Interface edits in a minibinder against an ArsR-type domain protein

The target is an HTH arsR-type domain-containing protein from Actinomycetota.

Target sequence: MESSGALNIADVRRGQAALEGLDVTVWSNRFELLSDANRLRLLLCLHHAPGICVTDLSVALGMSGTAVSHALRLLRSQGWVTATRDGRSMRYQLADDTVHQLLHSIGATHFGDDPTHGHSHD

Starting binder sequence: SEPPWPGETPEEHRIREALVERAEALAKEAQRLLDMIAASGGEEAVRLFAQFQEVFAQFLAVMLRRLQ

Computed backbone of the complex, before any changes:
Amino acid sequence: MESSGALNIADVRRGQAALEGLDVTVWSNRFELLSDANRLRLLLCLHHAPGICVTDLSVALGMSGTAVSHALRLLRSQGWVTATRDGRSMRYQLADDTVHQLLHSIGATHFGDDPTHGHSHD
Amino acid sequence: SEPPWPGETPEEHRIREALVERAEALAKEAQRLLDMIAASGGEEAVRLFAQFQEVFAQFLAVMLRRLQ
């Protein structure tokens, strides 16, 4: 096995193909929006209390309803949050499309509802 | 920082704030790596992509963690 800095050609080709399938600009913009403590706190609150409304989010986070609504709009536009209508109210929860795709690609299983102690392989 | 959630102990509040700080740092690192990947090519982009995958996995683990 070589010990120099040379790369394996097959590994380089796989990396290049994966890069071509990744929209780097879209993901860079997504992480820019996620690089904000208040937006991260909002996401954690949605994880803890899925289906929460703006009024309850405002109380939990100590943020104005306007600030919460703006943060939710941004996170929803980036696919991190989804909204469900409940009469006059909107309920918010974490989107699972990107997260679930990553869990599957890392080798997560479909057993149970808790991936931390599921049937993961070593 | 934000107020504790209803029923949250002071220890639980501190843990949640620490998770926020770590997630913020990981998101900034992920963004930085993506910008570097966009500005590079070939072998360097592949190496940076591997680092990005590791940082992204850590970010998701922090954001999805219900346990330590």

All structures and binding effects here are model predictions, not experimental findings.

1. With Trp5→Ile installed in its N-terminal loop, the binder is predicted to be far inferior to the starting design. Trp5 lies against target Leu44, Cys45, His48 and Ala60, whereas the mutant cannot be placed reliably. A compact, branched side chain probably cannot cover the surface that the indole ring spans.

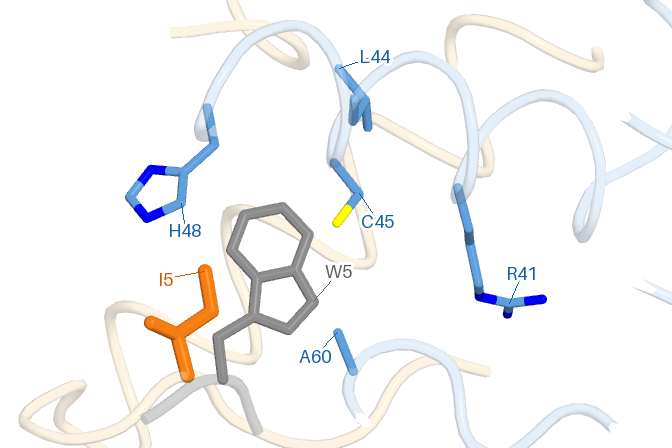
Trp5→Ile overlaid on the earlier pose near target Leu44, Cys45 and His48, with the old side chain gray, the new one orange and target residues blue. The close-ups each come from a single predicted structure, whose polar contacts are dashed; only those that persist from model to model count as bonds in the text.

2. For Trp5→Asn, the predicted outcome is a loss of affinity relative to the start. The small polar side chain makes no lasting contact, and the binder sits differently. Both replacements suggest that the tryptophan anchors the loop.

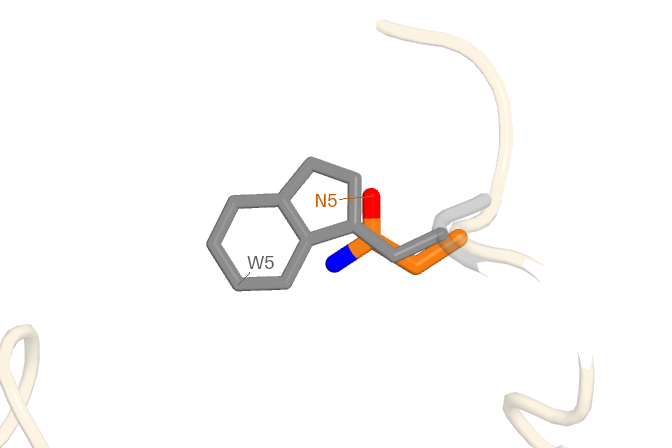
Trp5→Asn, with the old binder overlaid on the new pose.

3. The Val20→Asn + Arg47→Glu mutant is modelled to engage the target far less strongly than the start. Val20, in binder helix 1, rests on target Ala37 and Arg41, while Arg47, in helix 2, has no steady partner. No dependable pose emerges afterwards. Lost nonpolar packing at position 20 is a plausible cause, but the charge reversal may contribute.

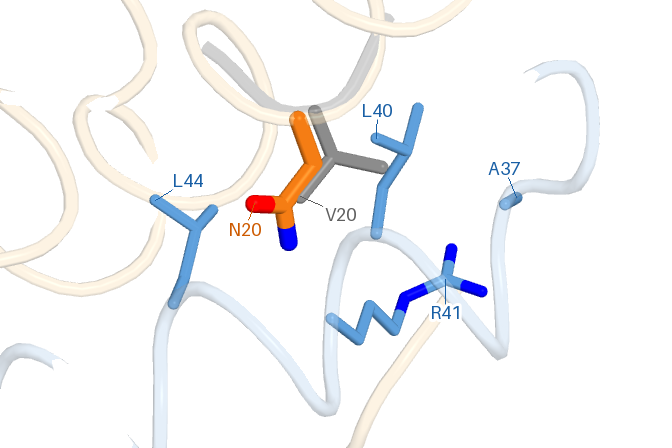
Val20→Asn overlaid on the earlier pose near target Ala37 and Arg41.

4. Per the model, Leu60→Gln in helix 2 greatly boosts affinity. The leucine touches target Leu102; the glutamine instead lies against Leu103 and hydrogen-bonds to its backbone. Binder Met63 also reaches Leu103, although packing on target Leu40, Leu43 and Val99 is reduced. The amide may satisfy a backbone group left available near the end of the target helix, which leucine cannot do. This mutant becomes the working design.

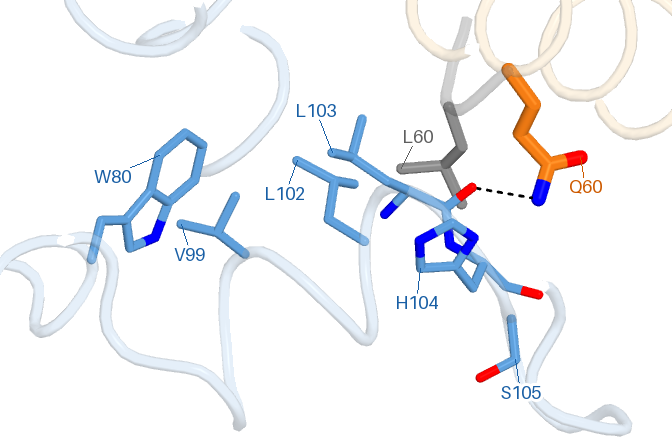
Leu60→Gln with target Val99, Leu102, Leu103 and His104.

5. Modelling places Ala27→Leu far below the working design. The helix 1 alanine sits against target Leu34, and with leucine there is no trustworthy pose. The helices probably approach too closely here to admit the larger side chain.

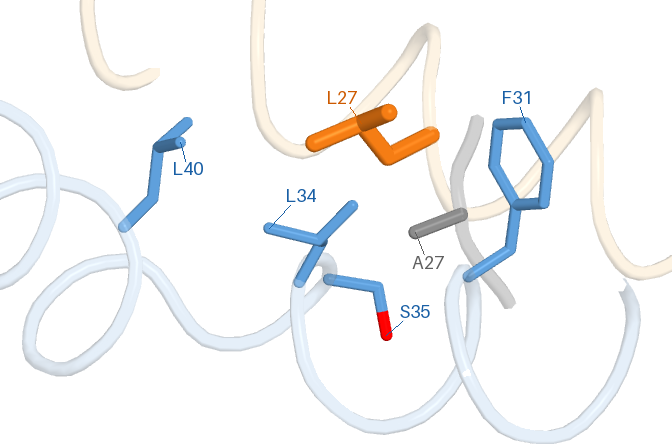
Ala27→Leu with target Phe31, Leu34, Ser35 and Leu40.

6. The affinity of Trp5→Leu + Leu67→Gln is estimated to be lower than that of the working design. Binder position 5 exchanges target Leu44, Cys45 and His48 for Ala60. At the end of helix 2, Gln67 still touches target His47 but lacks the leucine's backbone hydrogen bond to it and its contact with Leu44. Both edits take packing away from Leu44, which may explain the loss.

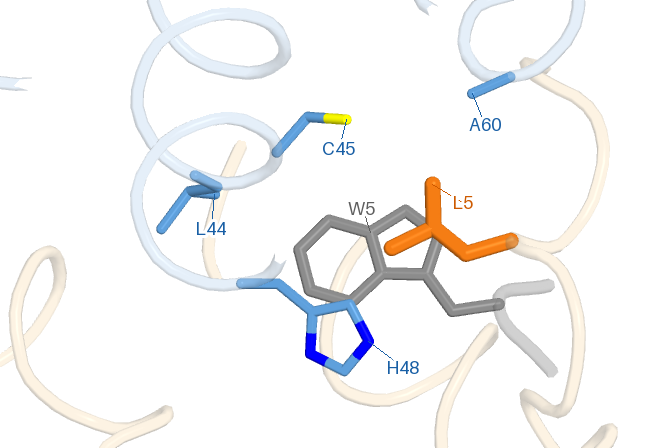
Trp5→Leu with target Leu44, Cys45, His48 and Ala60.

7. With Ala23→Glu installed in helix 1, the binder is expected to be far inferior to the working design. The alanine only grazes target Leu40, and the mutant has no reliable placement. Glutamate probably brings both bulk and an unpaired charge into a tight, nonpolar space.

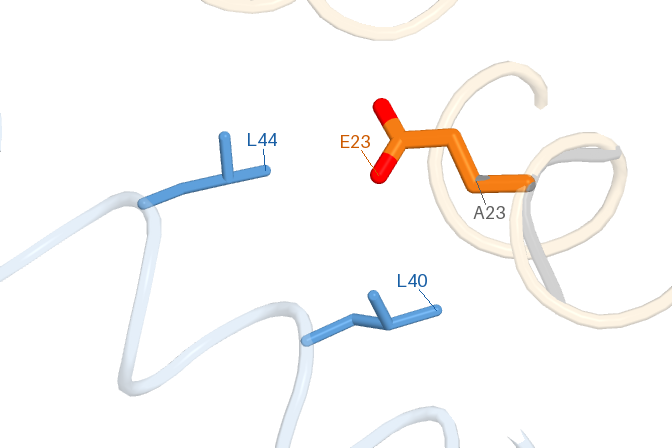
Ala23→Glu overlaid on the earlier pose near target Leu40 and Leu44.

8. For Glu2→Gly + Val20→Phe, the predicted outcome is a loss of affinity. In the binder loop, glycine gives up a salt bridge to target Arg41 and most of the packing on Arg41 and Leu61. Binder Phe20 keeps target Arg41 but leaves Ala37 for Leu40 and Leu44. A looser loop or an oversized ring could be responsible.

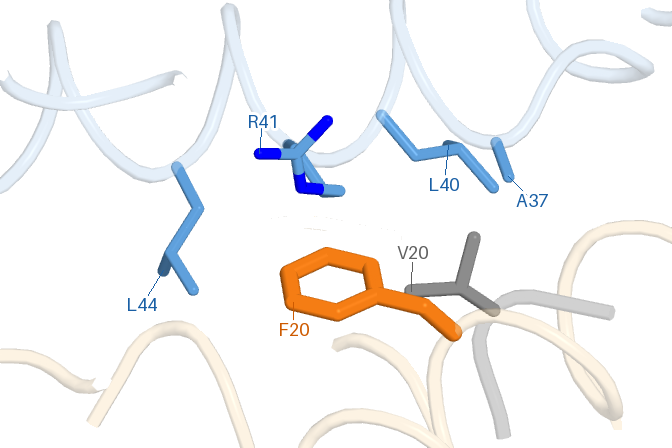
Val20→Phe with target Ala37, Leu40, Arg41 and Leu44.

9. The Val20→Ile + Phe49→Leu mutant is computed to engage the target about as strongly as the working design. Isoleucine, branched like valine, preserves the contacts with target Ala37 and Arg41. Leu49, in helix 2, retains target Ala18 and Leu19 but misses Leu22, and binder Met63 leaves target Leu44. These conservative edits appear tolerated, but neither is kept.

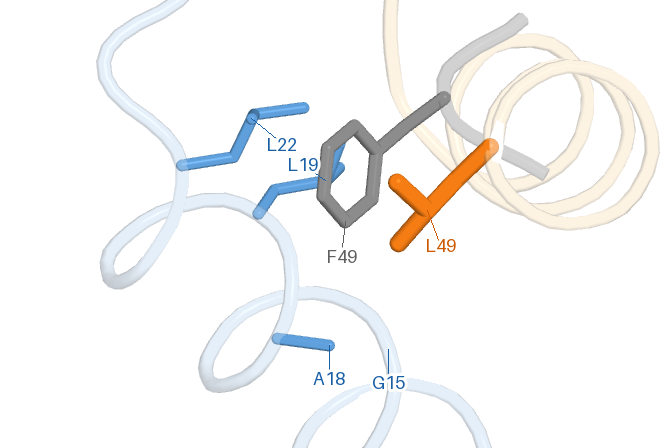
Phe49→Leu with target Ala18, Leu19 and Leu22.

10. Per the model, Gln31→Asn + Met63→Leu probably does not alter affinity. In helix 1, Gln31 lies across target Ser28, Phe31 and Glu32; the shorter asparagine keeps Phe31 and hydrogen-bonds to Ser28, while binder Asp35 loses its own bond to that serine. In helix 2, position 63 trades target Leu40, Leu44 and Leu103 for Leu102. Gains and losses may cancel, and the working design stands.

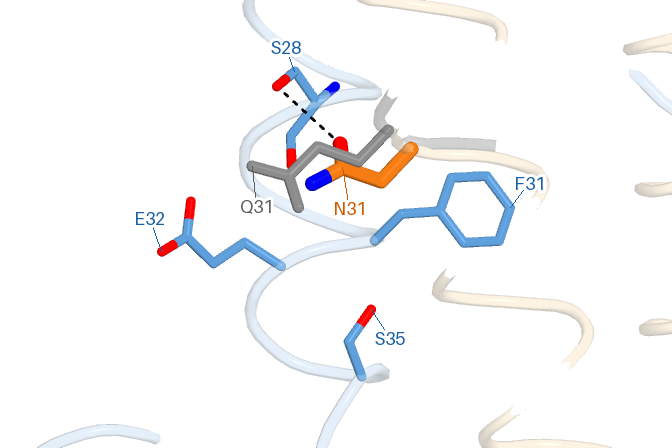
Gln31→Asn with target Ser28, Phe31 and Glu32.

11. Modelling places Leu34→Ala, in binder helix 1, level with the working design. The leucine touches target Val24, Trp27, Ser28 and Phe31, and alanine retains only Ser28. Binder Ile37 now reaches target Val24 and binder Phe52 reaches target Trp27, so neighbours may compensate for the missing side chain. The edit is not carried forward.

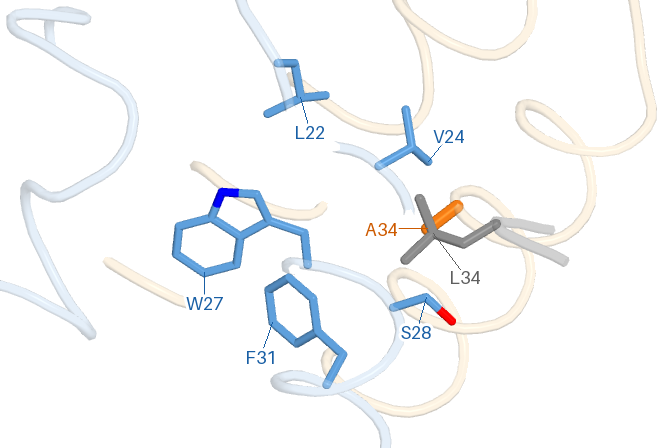
Leu34→Ala with target Val24, Trp27, Ser28 and Phe31.

12. The affinity of Lys28→Gln + Phe59→Trp is estimated to be lower than that of the working design. Position 28, in helix 1, still touches target Ser35 but loses its backbone hydrogen bond there. Trp59, in helix 2, keeps target Phe31 and Leu34 while exchanging Leu40 and Leu103 for Leu102. The larger ring may fit this hydrophobic patch less well, though the two effects cannot be separated.

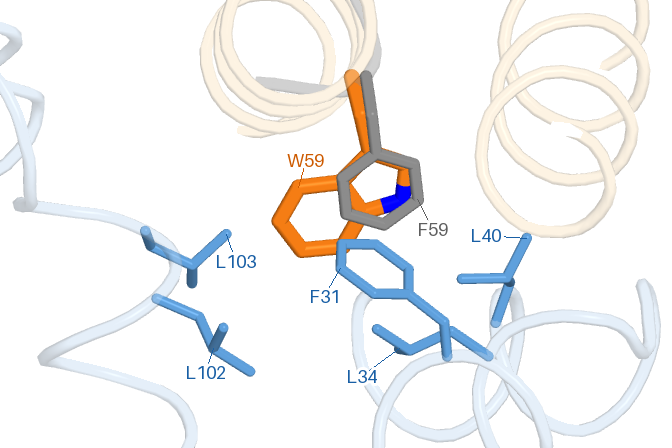
Phe59→Trp with target Phe31, Leu34, Leu40, Leu102 and Leu103.

13. With Phe52→Asn installed in helix 2, the binder is predicted to be far inferior to the working design. The ring contacts target Phe31 and Ile106, whereas asparagine holds neither. The pose shifts, and binder Phe49, Phe56 and Met63 also lose contacts, suggesting that hydrophobic bulk here helps seat the whole helix.

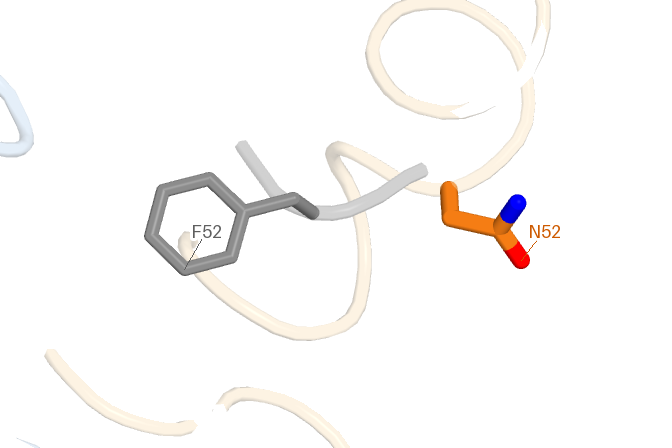
Phe52→Asn, with the old binder overlaid on the new pose.

14. For Pro3→Val + Ala45→Tyr, the predicted outcome is essentially unchanged affinity. Binder loop position 3 moves from target Leu61 and Gly62 to Ala60. In helix 2, Ala45 just brushes target Leu19, while tyrosine rests on Gln16. The pose shifts and binder Phe56 and Met63 lose some packing, perhaps offsetting the new contacts. Neither edit is kept.

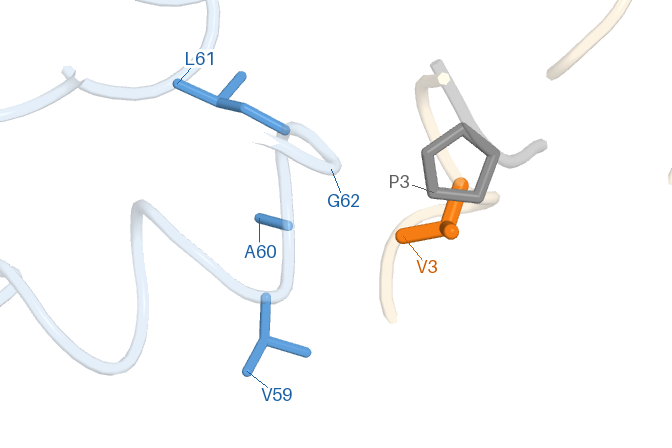
Pro3→Val with target Ala60, Leu61 and Gly62.

15. The Gln31→Ile + Phe52→Leu mutant is modelled to engage the target about as strongly as the working design, which stays unchanged. Isoleucine retains target Phe31 and Glu32 but not Ser28; leucine retains target Ile106 but not Phe31. Set beside Phe52→Asn, this suggests that binder position 52 needs hydrophobicity more than an aromatic ring.

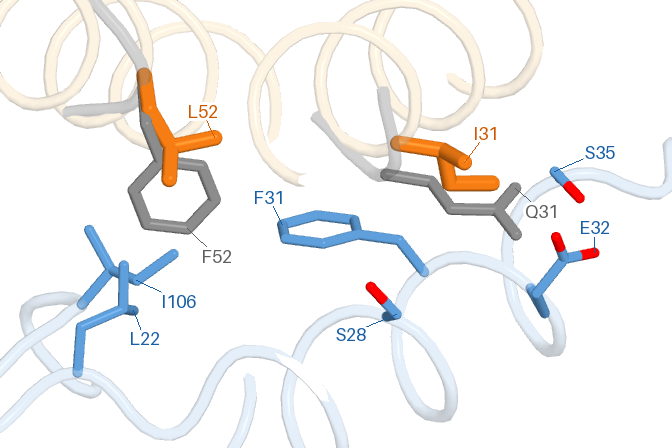
Gln31→Ile + Phe52→Leu with target Ser28, Phe31, Glu32 and Ile106.

16. Per the model, Glu2→Ser + Gln31→Lys boosts affinity. Serine stays against target Arg41 and Leu61 without the salt bridge. Lysine preserves the packing on target Ser28, Phe31 and Glu32 and adds a hydrogen bond to Ser28, while binder Ala27 gains a backbone bond to target Ser35. A positive charge near Glu32 plausibly helps, but neither edit is tested alone. Both enter the working design.

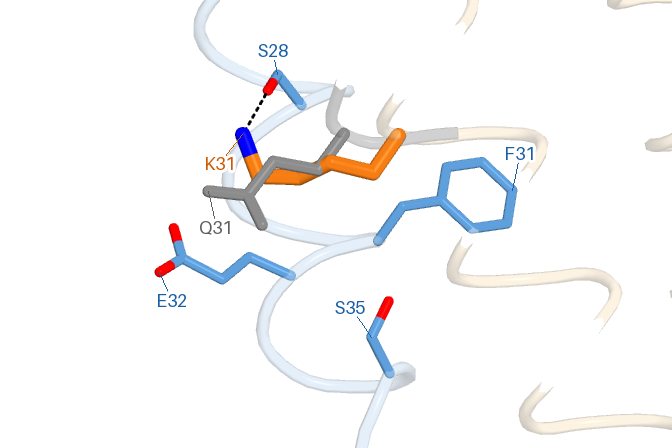
Gln31→Lys with target Ser28, Phe31, Glu32 and Ser35.

17. Modelling places Asp35→Asn + Arg66→Leu above the updated working design. In helix 1, the aspartate's hydrogen bond to target Ser28 gives way to a glancing contact. Near the end of helix 2, leucine rests on target Leu44, as arginine does, and adds a backbone hydrogen bond to His48. Binder Lys31 trades its bond to target Ser28 for a salt bridge with Glu32, and the backbone bonds to target Ser35 disappear. The ion pair and a nonpolar partner for Leu44 may outweigh those losses. Both edits are kept, their separate contributions unknown.

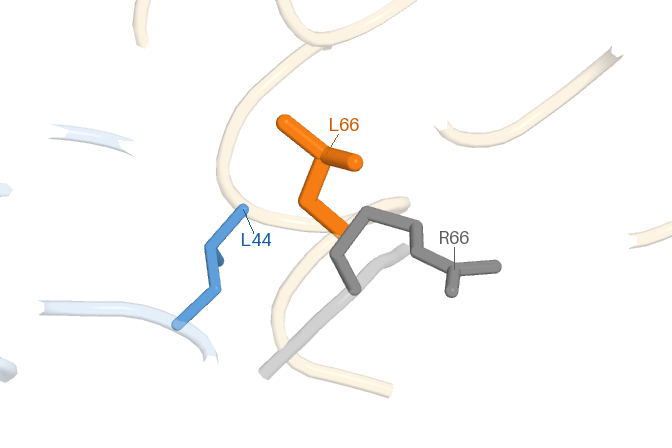
Arg66→Leu with target Leu44.

The best design overall carries Glu2→Ser + Gln31→Lys + Asp35→Asn + Leu60→Gln + Arg66→Leu. It is predicted to bind far better than the start, with a confidently modelled interface.

Final binder sequence: SSPPWPGETPEEHRIREALVERAEALAKEAKRLLNMIAASGGEEAVRLFAQFQEVFAQFQAVMLRLLQ

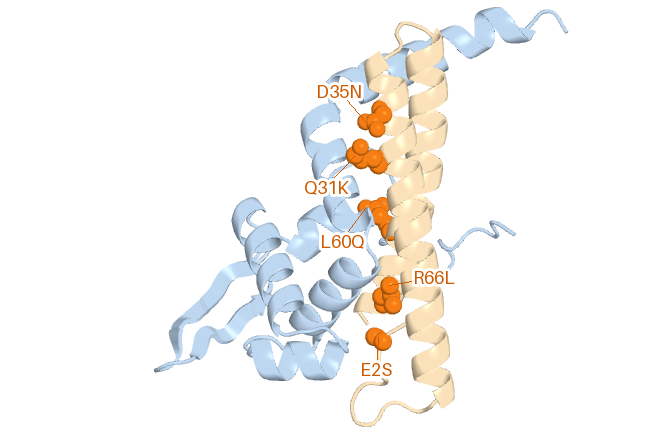
The final complex, with the target pale blue, the binder pale orange and side chains that differ from the start as orange spheres.

The predictions favor a broad hydrophobic face. Binder Phe52, Phe56 and Phe59 gather around target Phe31, binder Phe49 covers target Ala18, Leu19 and Leu22, and binder Trp5, Leu66 and Leu67 converge on target Leu44. Binder position 20 suits valine or isoleucine. Leucine appears acceptable at 49 and 52, as does alanine at 34.

They also favor a few well-placed polar groups. The clearest is binder Gln60, bonded to the backbone of target Leu103. Binder Lys31 pairs with target Glu32, though its support comes from a combined edit, and binder Glu17 and Glu21 pair with target Arg41.

On the binder, the predictions argue against replacing Trp5, enlarging Ala27, putting a large charged residue at 23 or putting a small polar one at 52. With less certainty, because other edits accompany them, they also disfavor asparagine or phenylalanine at 20 and tryptophan at 59.